The starting design is a 92-residue helical minibinder that lays its fourth helix across the beta sheet of the bacterial small ribosomal subunit protein bS6. All structures here are computed, and every verdict on binding comes from a prediction, not a measurement.

Target: MLREYDFTIITKGDLVESEHHKVLQGYENLMTIKGGEILKRDDWGSKRLAYPIGKSFRGNYVNYDFVGAPDSVAEMERLMRIDDNVLRYLVVRMDEESDGAIDVSARKAELAKQDREAKEAEMKRRKE

Starting binder: SREEAEEELEELEELADELEEKADELRELGNEEAAEVLERVVEIAREMGITVPPEVYEDPEFEDLLAILLRKLIRLIRRRERAIAEKIEAMQ

Folding the sequences together gives this model.
């Protein structure tokens, strides 16, 4: 049974691009097992950490909206807890039990609408 | 009913306003005050029917995770608000 998730991963800020890509690809593969699908990926970029984690003062933040199996999410979380390249992560389930089966195409359309509305609101604030 | 939907929408907007206030506080606060923000955010999440992931509580440097949690809860509220607004429109 597939559920909808909002997932953020923070990787070490000093990873070169090829290493960063490999780390993300591994988790992306897990998101898509058993019929899962990534709905949207947002790269939030490099950000200064509120507190350094080990020797890292910056993290690379990536956010995913995806549909996946709860067992796959549990495995992702287990791996991220022991992955030296992952500083922090947070997964929140976004669907409700009453939603029934998730319509992926409808979810993608909703996310695109939200993104458009957020960009319009940001532009309005800048003009003021 | 329409009245029930409108009441739920108002309640969600109040929660969103409070979460945005807590996010602003978190950006301005030092570590000590962040624990109070965490407690209130967890209470709000519970009212929304969300179980806060243990990683947020168990991280001794929880502010990065708390900021992320706040962002996700606000997103969830906005999704719920849109669903209710569409339901109200369909009643007309």
């Amino acid at each position: 049974m597939l559920r909808e998730y909002d997932f953020t991963i923070i990787t070490k800020g000093d990873l070169v691009e090829s290493e960063h890509h490999k780390v993300l690809q591994g988790y992306e593969n897990l998101m898509t097992i058993k019929g899962g699908e990534i709905l949207k990926r947002d790269d939030w970029g490099s950000k200064r950490l509120a507190y350094p984690i080990g020797k890292s003062f910056r993290g690379n933040y990536v956010n995913y909206d995806f549909v996946g199996a709860p067992d796959s999410v549990a495995e992702m979380e287990r791996l991220m807890r022991i992955d030296d390249n992952v500083l922090r992560y947070l997964v929140v389930r976004m669907d409700e039990e009453s939603d029934g089966a998730i319509d992926v195409s409808a979810r993608k359309a909703e996310l695109a609408k939200q993104d458009r509305e957020a960009k319009e609101a940001e532009m309005k604030r800048r003009k003021e | 009913s329409r009245e029930e939907a409108e009441e739920e929408l108002e309640e969600l907007e109040e929660l969103a306003d409070e979460l945005e206030e807590k996010a602003d506080e978190l950006r301005e606060l030092g570590n000590e005050e962040a624990a109070e923000v965490l407690e209130r955010v967890v209470e709000i999440a519970r009212e929304m029917g969300i179980t806060v992931p243990p990683e947020v509580y168990e991280d001794p440097e929880f502010e990065d995770l708390l900021a992320i949690l706040l962002r996700k809860l606000i997103r969830l509220i906005r999704r719920r608000e849109r669903a209710i607004a569409e339901k109200i429109e369909a009643m007309q």

In the middle of the interface, binder I68, L69 and K72 cover target T8, L90 and V92, while K72 and R75 pair with target D6. At one end, binder E55, D59 and D64 meet target R81, R88 and A50, respectively. At the other, binder R79 and R80 reach a largely acidic patch. Each mutant is built on the best design so far, the template, and compared with it.

## Mutant 1: E63D/R79K

Binder E63 rests against target Y51, and R79 forms salt bridges with target E4 and E110 while lying beside R107. The predicted effect is neutral, so the template stays. D63 shifts to target A50, and K79 pairs with D99. With several acids nearby, a positive side chain at 79 seems able to change partners at little cost.

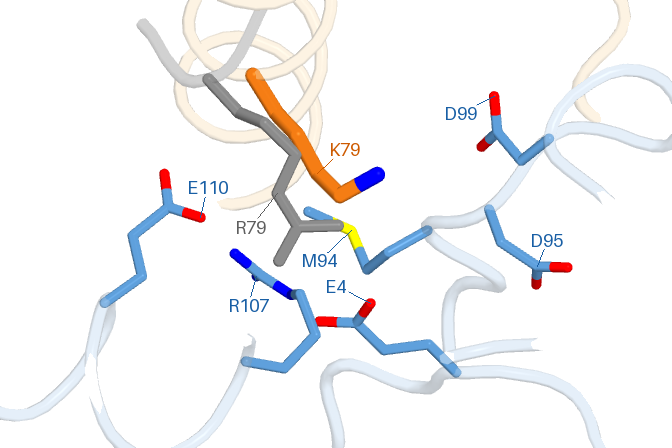
R79K near target E4, D99, R107 and E110, with the old side chain gray, the new one orange and target residues blue. Here and below, any dashes link polar atoms that lie close in one sampled model; the text follows the consensus of the predictions, so the two can differ.

## Mutant 2: E61D/R75M/L76I/R79M

Binder E61 touches target Y51 and L76 touches M94, while R75 pairs with target D6 and D65, and R79 with E4 and E110. This mutant is expected to be a much weaker binder. D61 and I76 keep their partners, but M75 only grazes D6 and M79 lies against M94 and R107. Binder K72 also loses its hydrogen bond to target N63. The likeliest cause is that the methionines leave the target's acids without polar partners.

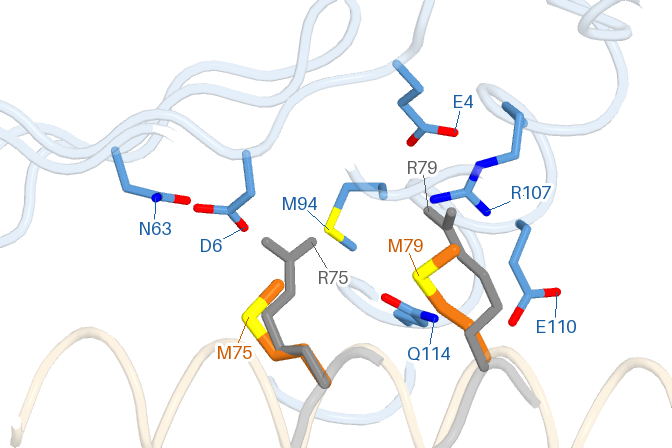
R79M and R75M among target E4, D6, R107 and E110.

## Mutant 3: E61Q/K72H

Binder E61 leans on target Y51. K72 forms a salt bridge with target D6, hydrogen bonds to T8 and N63, and lies over L90 and V92. Predicted stability is essentially unchanged, and neither mutation is kept. Q61 makes only glancing contacts. H72 hydrogen bonds to D6, while binder R71 picks up a salt bridge to D6 and a hydrogen bond to N63, plausibly covering for the lysine.

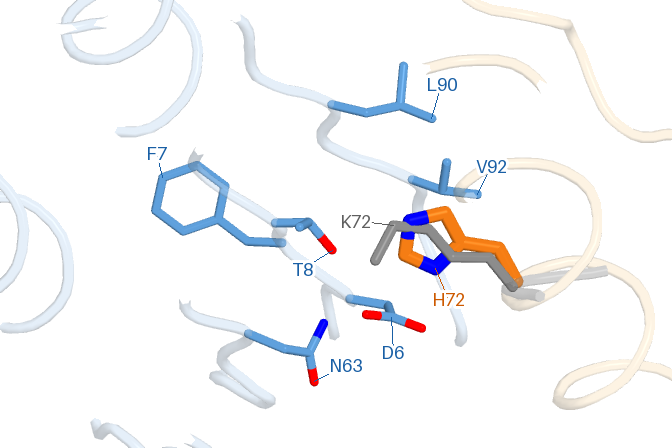
K72H with target D6, T8, N63, L90 and V92.

## Mutant 4: E61Y/K72L

The same binder positions change: E61 beside target Y51, and K72 at D6, T8 and N63. The pair is predicted to destabilize the complex. Y61 of the binder still touches target Y51, and L72 contacts D6, V92 and M94. Unlike histidine, leucine cannot hydrogen bond to the aspartate it covers, which may explain the difference. Binder R80 also loses its salt bridge to target E96.

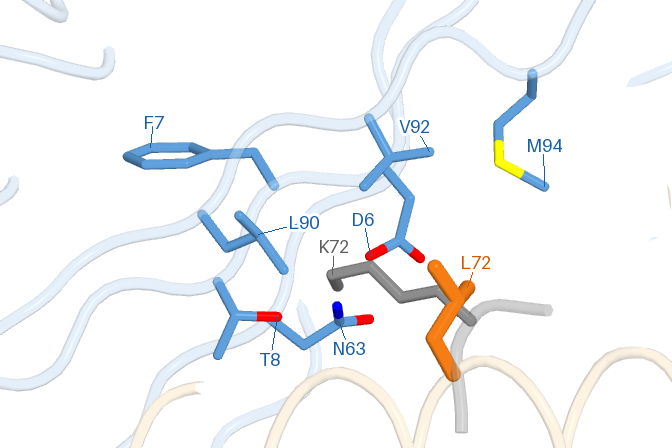
K72L with target D6, T8, V92 and M94.

## Mutant 5: D64S/R82K

Binder D64 hydrogen bonds to the backbone of target A50, and R82 to target Q114. The prediction shows no real change, and the template stands. S64 just brushes target Y61, and K82 just brushes E110. Neither original hydrogen bond looks essential, at least when the replacement stays polar.

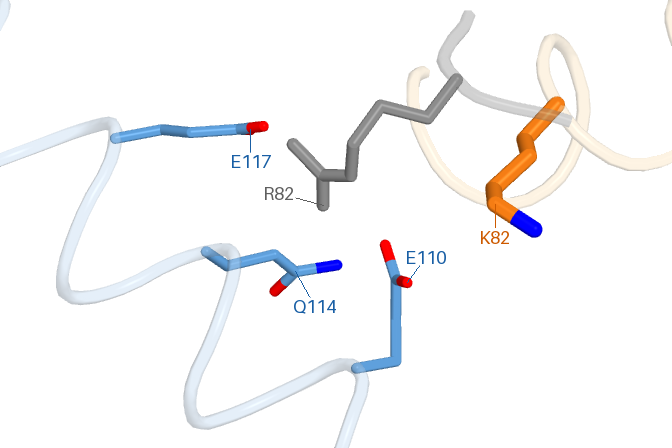
R82K near target E110, Q114 and E117.

## Mutant 6: D64F/L76M

Binder D64 sits against the target loop at A50, and L76 against M94. Here the predicted effect is strongly negative. The mutant cannot be placed reliably on the target, so there are no new contacts to read. Since serine is tolerated at 64, a large ring may crowd the loop, though L76M could contribute.

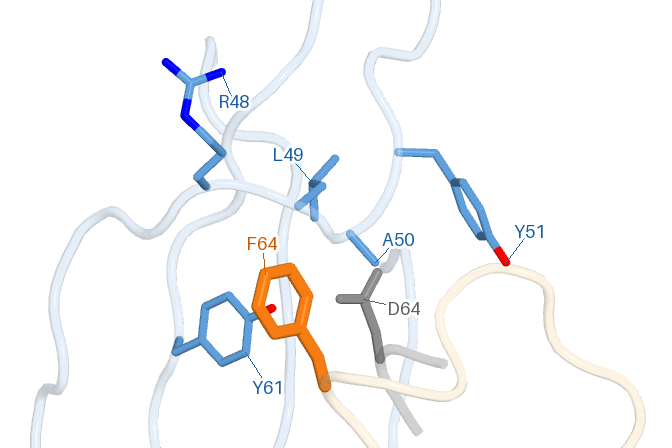
D64F by target L49, A50, Y51 and Y61.

## Mutant 7: I50V/L70I

Neither binder I50, in a loop, nor L70, on the fourth helix, has a lasting contact with the target. The mutant is expected to be a stronger binder and becomes the template. V50 lightly touches target V92, and I70 stays out of the interface. The contacts don't explain the gain; a shift in the binder's own packing is one possibility.

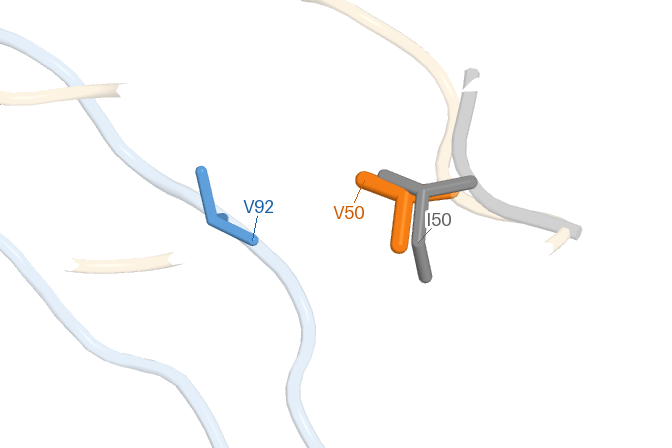
I50V beside target V92.

## Mutant 8: E55A/R80L

Binder E55 pairs with target R81 and hydrogen bonds to Y89, though it is also near the like-charged E77. Binder R80 pairs with target E96. These mutations are predicted to destabilize the complex severely, and no trustworthy binding arrangement emerges. Removing charge pairs at opposite ends of the interface may be the cause, but the shares can't be separated.

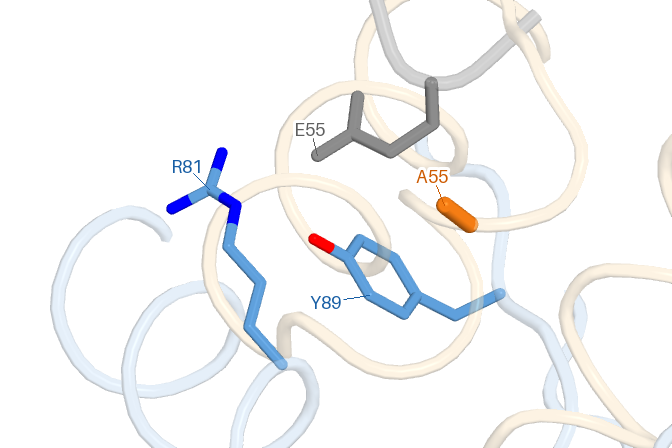
E55A with target R81 and Y89, the mutant overlaid on the earlier design's pose.

## Mutant 9: L65K/R75V/L76I/R80N

Binder L65 lies along target R88 and L76 against M94, while R75 pairs with D6 and D65, and R80 with E96. A much weaker binder is expected, and its position on the target is uncertain. K65 would put a positive charge beside R88, and losing the arginines would strip partners from the acids. Either could be costly.

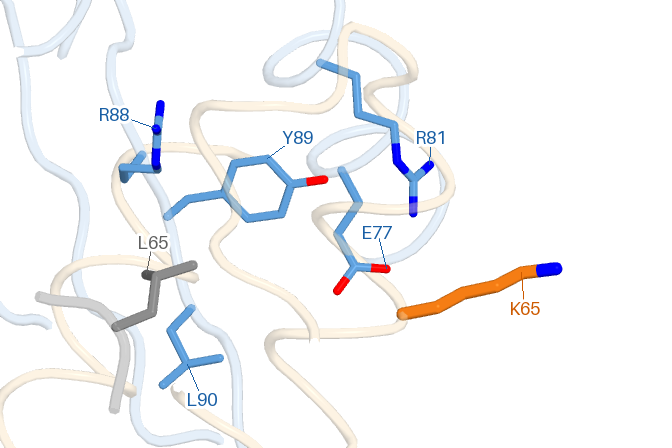
L65K near target R88, Y89 and L90, superimposed on the earlier design's pose.

## Mutant 10: V50A/E61L

Binder V50 skims target V92, and E61 rests on Y51. The predicted effect is large and negative, with no dependable placement of the binder. Such modest contacts don't account for that. Alanine may underfill the binder's own structure, or leucine may suit the loop at 61 poorly.

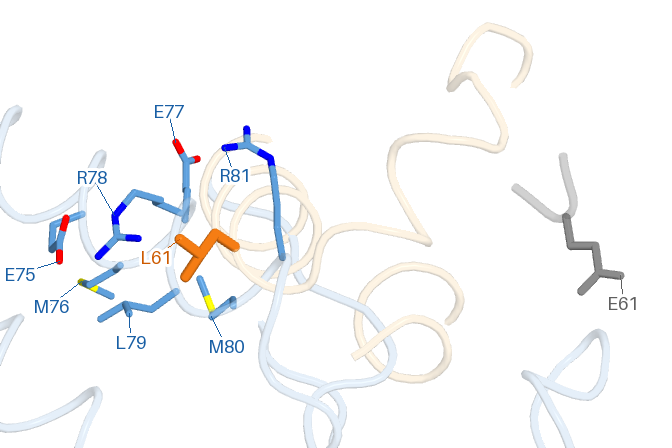
E61L with target residues E75 to R81, the mutant overlaid on the earlier design's pose.

## Mutant 11: D64M/K72L

Binder D64 holds the backbone of target A50, and K72 engages D6, T8 and N63. The complex is predicted to be less stable. M64 moves onto target L49, and L72 again contacts D6, V92 and M94. The new hydrophobic contacts apparently don't repay the lost polar ones. K72L has now appeared in two losing mutants, though never alone.

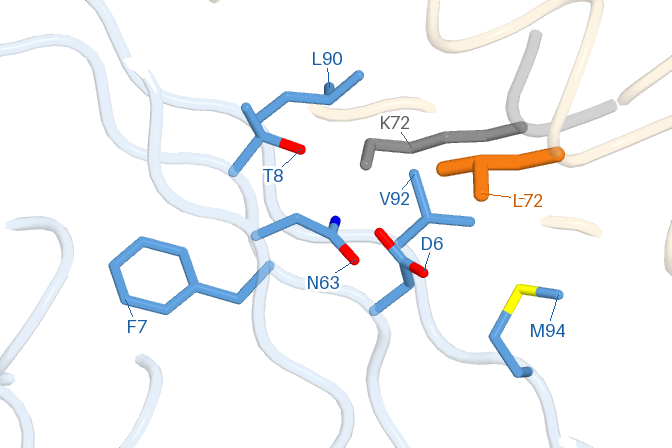
K72L among target D6, N63, L90, V92 and M94.

## Mutant 12: M48L/I68L

Binder M48 makes no consistent target contact, while I68 sits on target T8, Y61 and L90. The predicted effect is positive, and both mutations carry forward. L48 remains off the interface, and L68 keeps T8 and L90 but leaves Y61. Added contact isn't the explanation. Leucine's greater preference for helices may help at 68, or L48 may improve the binder's packing.

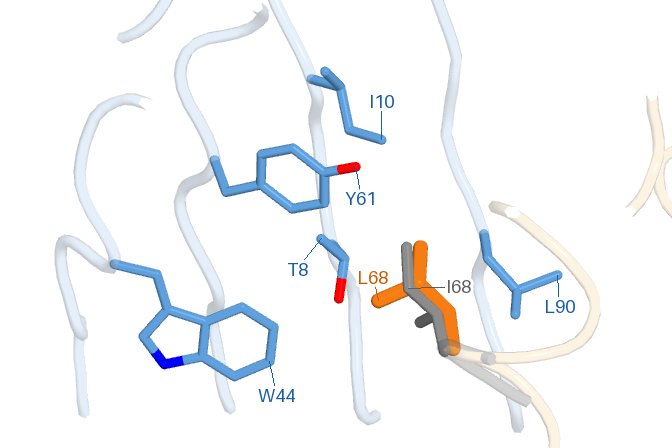
I68L with target T8, W44, Y61 and L90.

## Mutant 13: D64I/R80L

Binder D64 hydrogen bonds to the backbone of target A50, and R80 lies against E96 in a salt bridge. The pair is predicted to destabilize the complex greatly, and the modelled docking is unreliable. Both mutations swap a charged group for a hydrocarbon. This echoes the earlier losses with hydrophobic residues at 64 and with R80L, without isolating either.

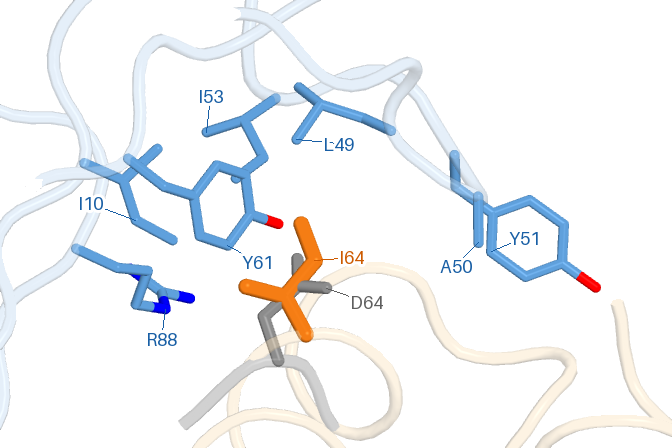
D64I by target L49, A50, Y51 and Y61.

## Mutant 14: E55Q/E58L/L65A/R82S

Binder E55 engages target R81 and Y89, L65 lies along R88, and R82 now pairs with E110. E58 has no regular partner. This combination is expected to be a weaker binder. Q55 keeps the hydrogen bond to Y89 but loses the salt bridge, A65 scarcely reaches L90, and L58 and S82 make no stable contact. The loss probably reflects fewer charge pairs and thinner packing together.

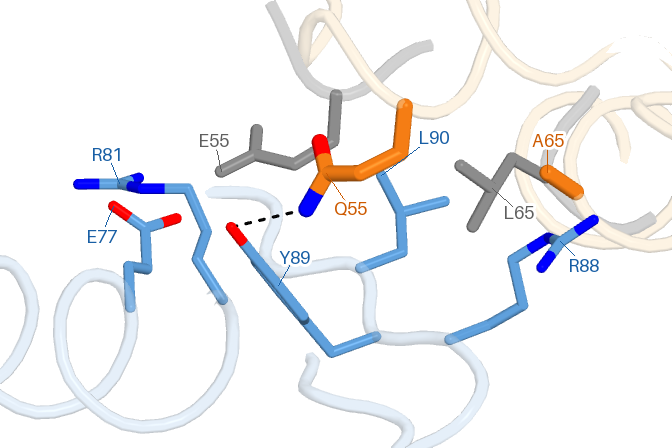
E55Q and L65A near target R81, R88, Y89 and L90.

## Mutant 15: D59E/R80K

Binder D59 forms a salt bridge with target R88, and R80 with E96. For this pair, the predicted effect is negative. E59 loses hold of the target, while K80 keeps its salt bridge but sits less closely against E96. Both charges are conserved, so side-chain length and shape seem to matter, most visibly at 59.

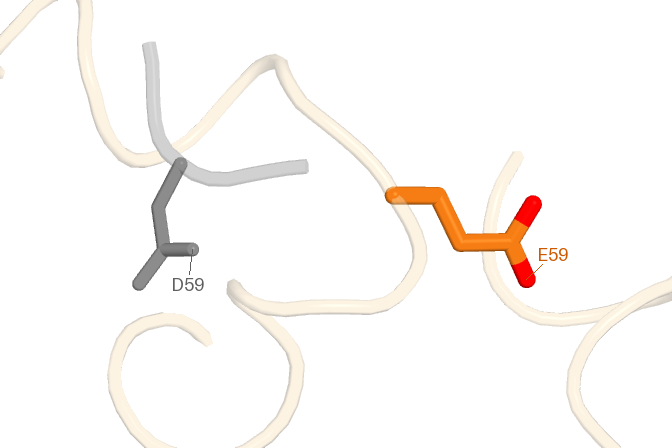
D59E, with the old binder overlaid on the new pose and no target residue close enough to draw.

## Mutant 16: E28D/F62Q/L69F/L76Y

Binder E28 and F62 have no persistent target contacts. L69 only grazes target L90 and V92, and L76 rests on M94. The set is predicted to stabilize the complex and becomes the new template. D28 and Q62 stay out of contact, but F69 settles onto L90 and V92, and Y76 spans M94 and E96, hydrogen bonding to the latter. Binder L68 also gains target W44, and R79 gains D95. Fuller coverage by the aromatic rings is the likely reason, though no mutation is tested alone.

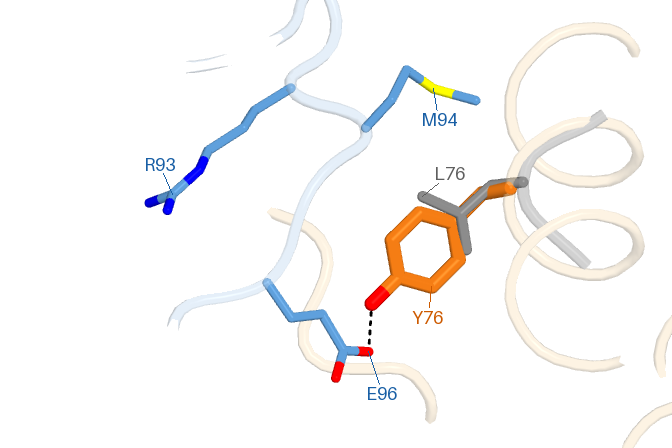
L76Y with target R93, M94 and E96.

## Mutant 17: E55I/E61W

Binder E55 interacts with target R81 and Y89, and E61 with Y51. A weaker binder is predicted. I55 moves to target R88, W61 makes only slight contact with Y51, and binder D64 lets go of A50. Binder E58 takes over R81 and Q62 takes over the A50 backbone, but these stand-ins apparently don't make up for the original contacts.

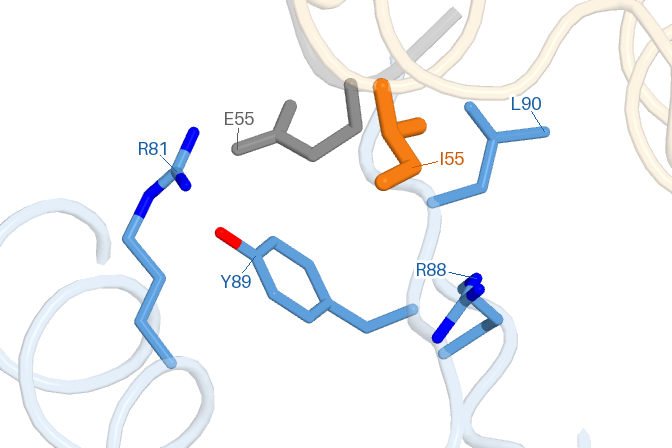
E55I near target R81, R88, Y89 and L90.

## Mutant 18: R75N/Y76F

Binder R75 pairs with target D6 and D65, and Y76 covers M94 and hydrogen bonds to E96. The predicted effect is negligible, so the template is retained. N75 hydrogen bonds to D6, and F76 still covers M94 and E96. This suggests that the ring at 76 matters more than its hydroxyl, and that a polar partner for D6 can suffice at 75. Methionine and valine, tried earlier, cannot offer that.

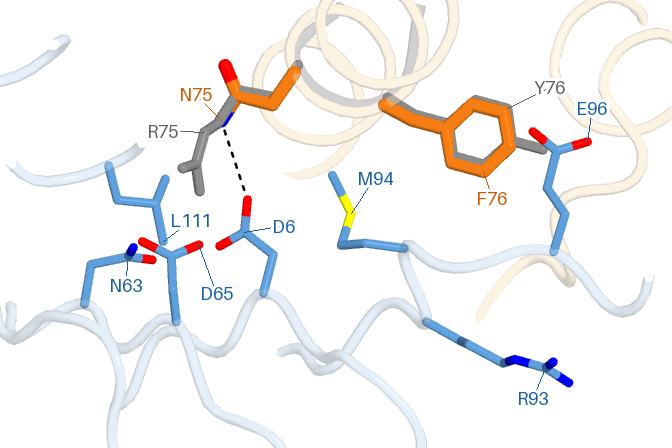
Y76F and R75N with target D6, D65, M94 and E96.

## Mutant 19: E55F/L65M/L68K/Y76K

Binder E55 engages target R81 and Y89, L65 touches R88, L68 sits on T8 and W44, and Y76 covers M94 and E96. The mutant is predicted to destabilize the complex sharply. F55 shifts to L90, M65 touches R88 and L90, and K68 lies against target W44 and Y61. K76 gains a salt bridge to E96 and hydrogen bonds to the backbone of R93 and M94. Those gains are probably outweighed by placing a charge at the hydrophobic position 68 and losing E55's polar contacts. Binder D64's backbone hydrogen bond also disappears.

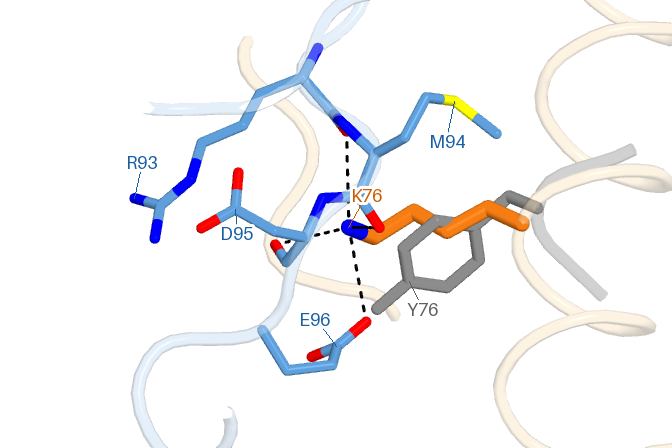
Y76K with target R93, M94, D95 and E96.

## What the predictions favor

The best design is mutant 16, which carries E28D/M48L/I50V/F62Q/I68L/L69F/L70I/L76Y relative to the start. It is expected to be a much stronger binder than the starting design, and its interface is modelled with confidence.

Final binder: SREEAEEELEELEELADELEEKADELRDLGNEEAAEVLERVVEIARELGVTVPPEVYEDPEQEDLLALFIRKLIRYIRRRERAIAEKIEAMQ

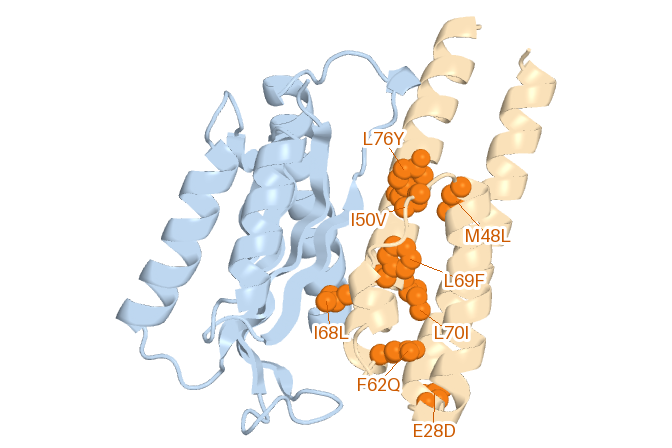
The final complex, with the target pale blue, the binder pale orange and the side chains that differ from the start as orange spheres.

The predictions favor hydrophobic coverage of the target's sheet: binder leucine at 68 over T8 and W44, phenylalanine at 69 over L90 and V92, and an aromatic ring at 76 over M94. Leucine at 65, along target R88, is also worth keeping.

The target's acids call for polar partners. Binder 72 and 75 both serve target D6, with lysine and arginine in the best design and histidine and asparagine tolerated in their respective mutants. Position 79 suits a positive side chain among target E4, D99 and E110, and 80 does best as arginine against E96. Across the interface, the predictions favor binder E55 for target R81 and Y89, the short D59 for R88, and a small polar residue at 64 beside A50.

Avoid hydrophobic replacements at binder 55, 61, 64, 72, 75, 79 and 80, and lysine at 65 or 68. Every mutant carrying one is predicted to be weaker, although each had other mutations too. Conservative hydrophobic swaps at the edge of the interface or away from it, as at 48, 50 and 70, are worth exploring, since they accompany predicted gains that the contacts don't explain.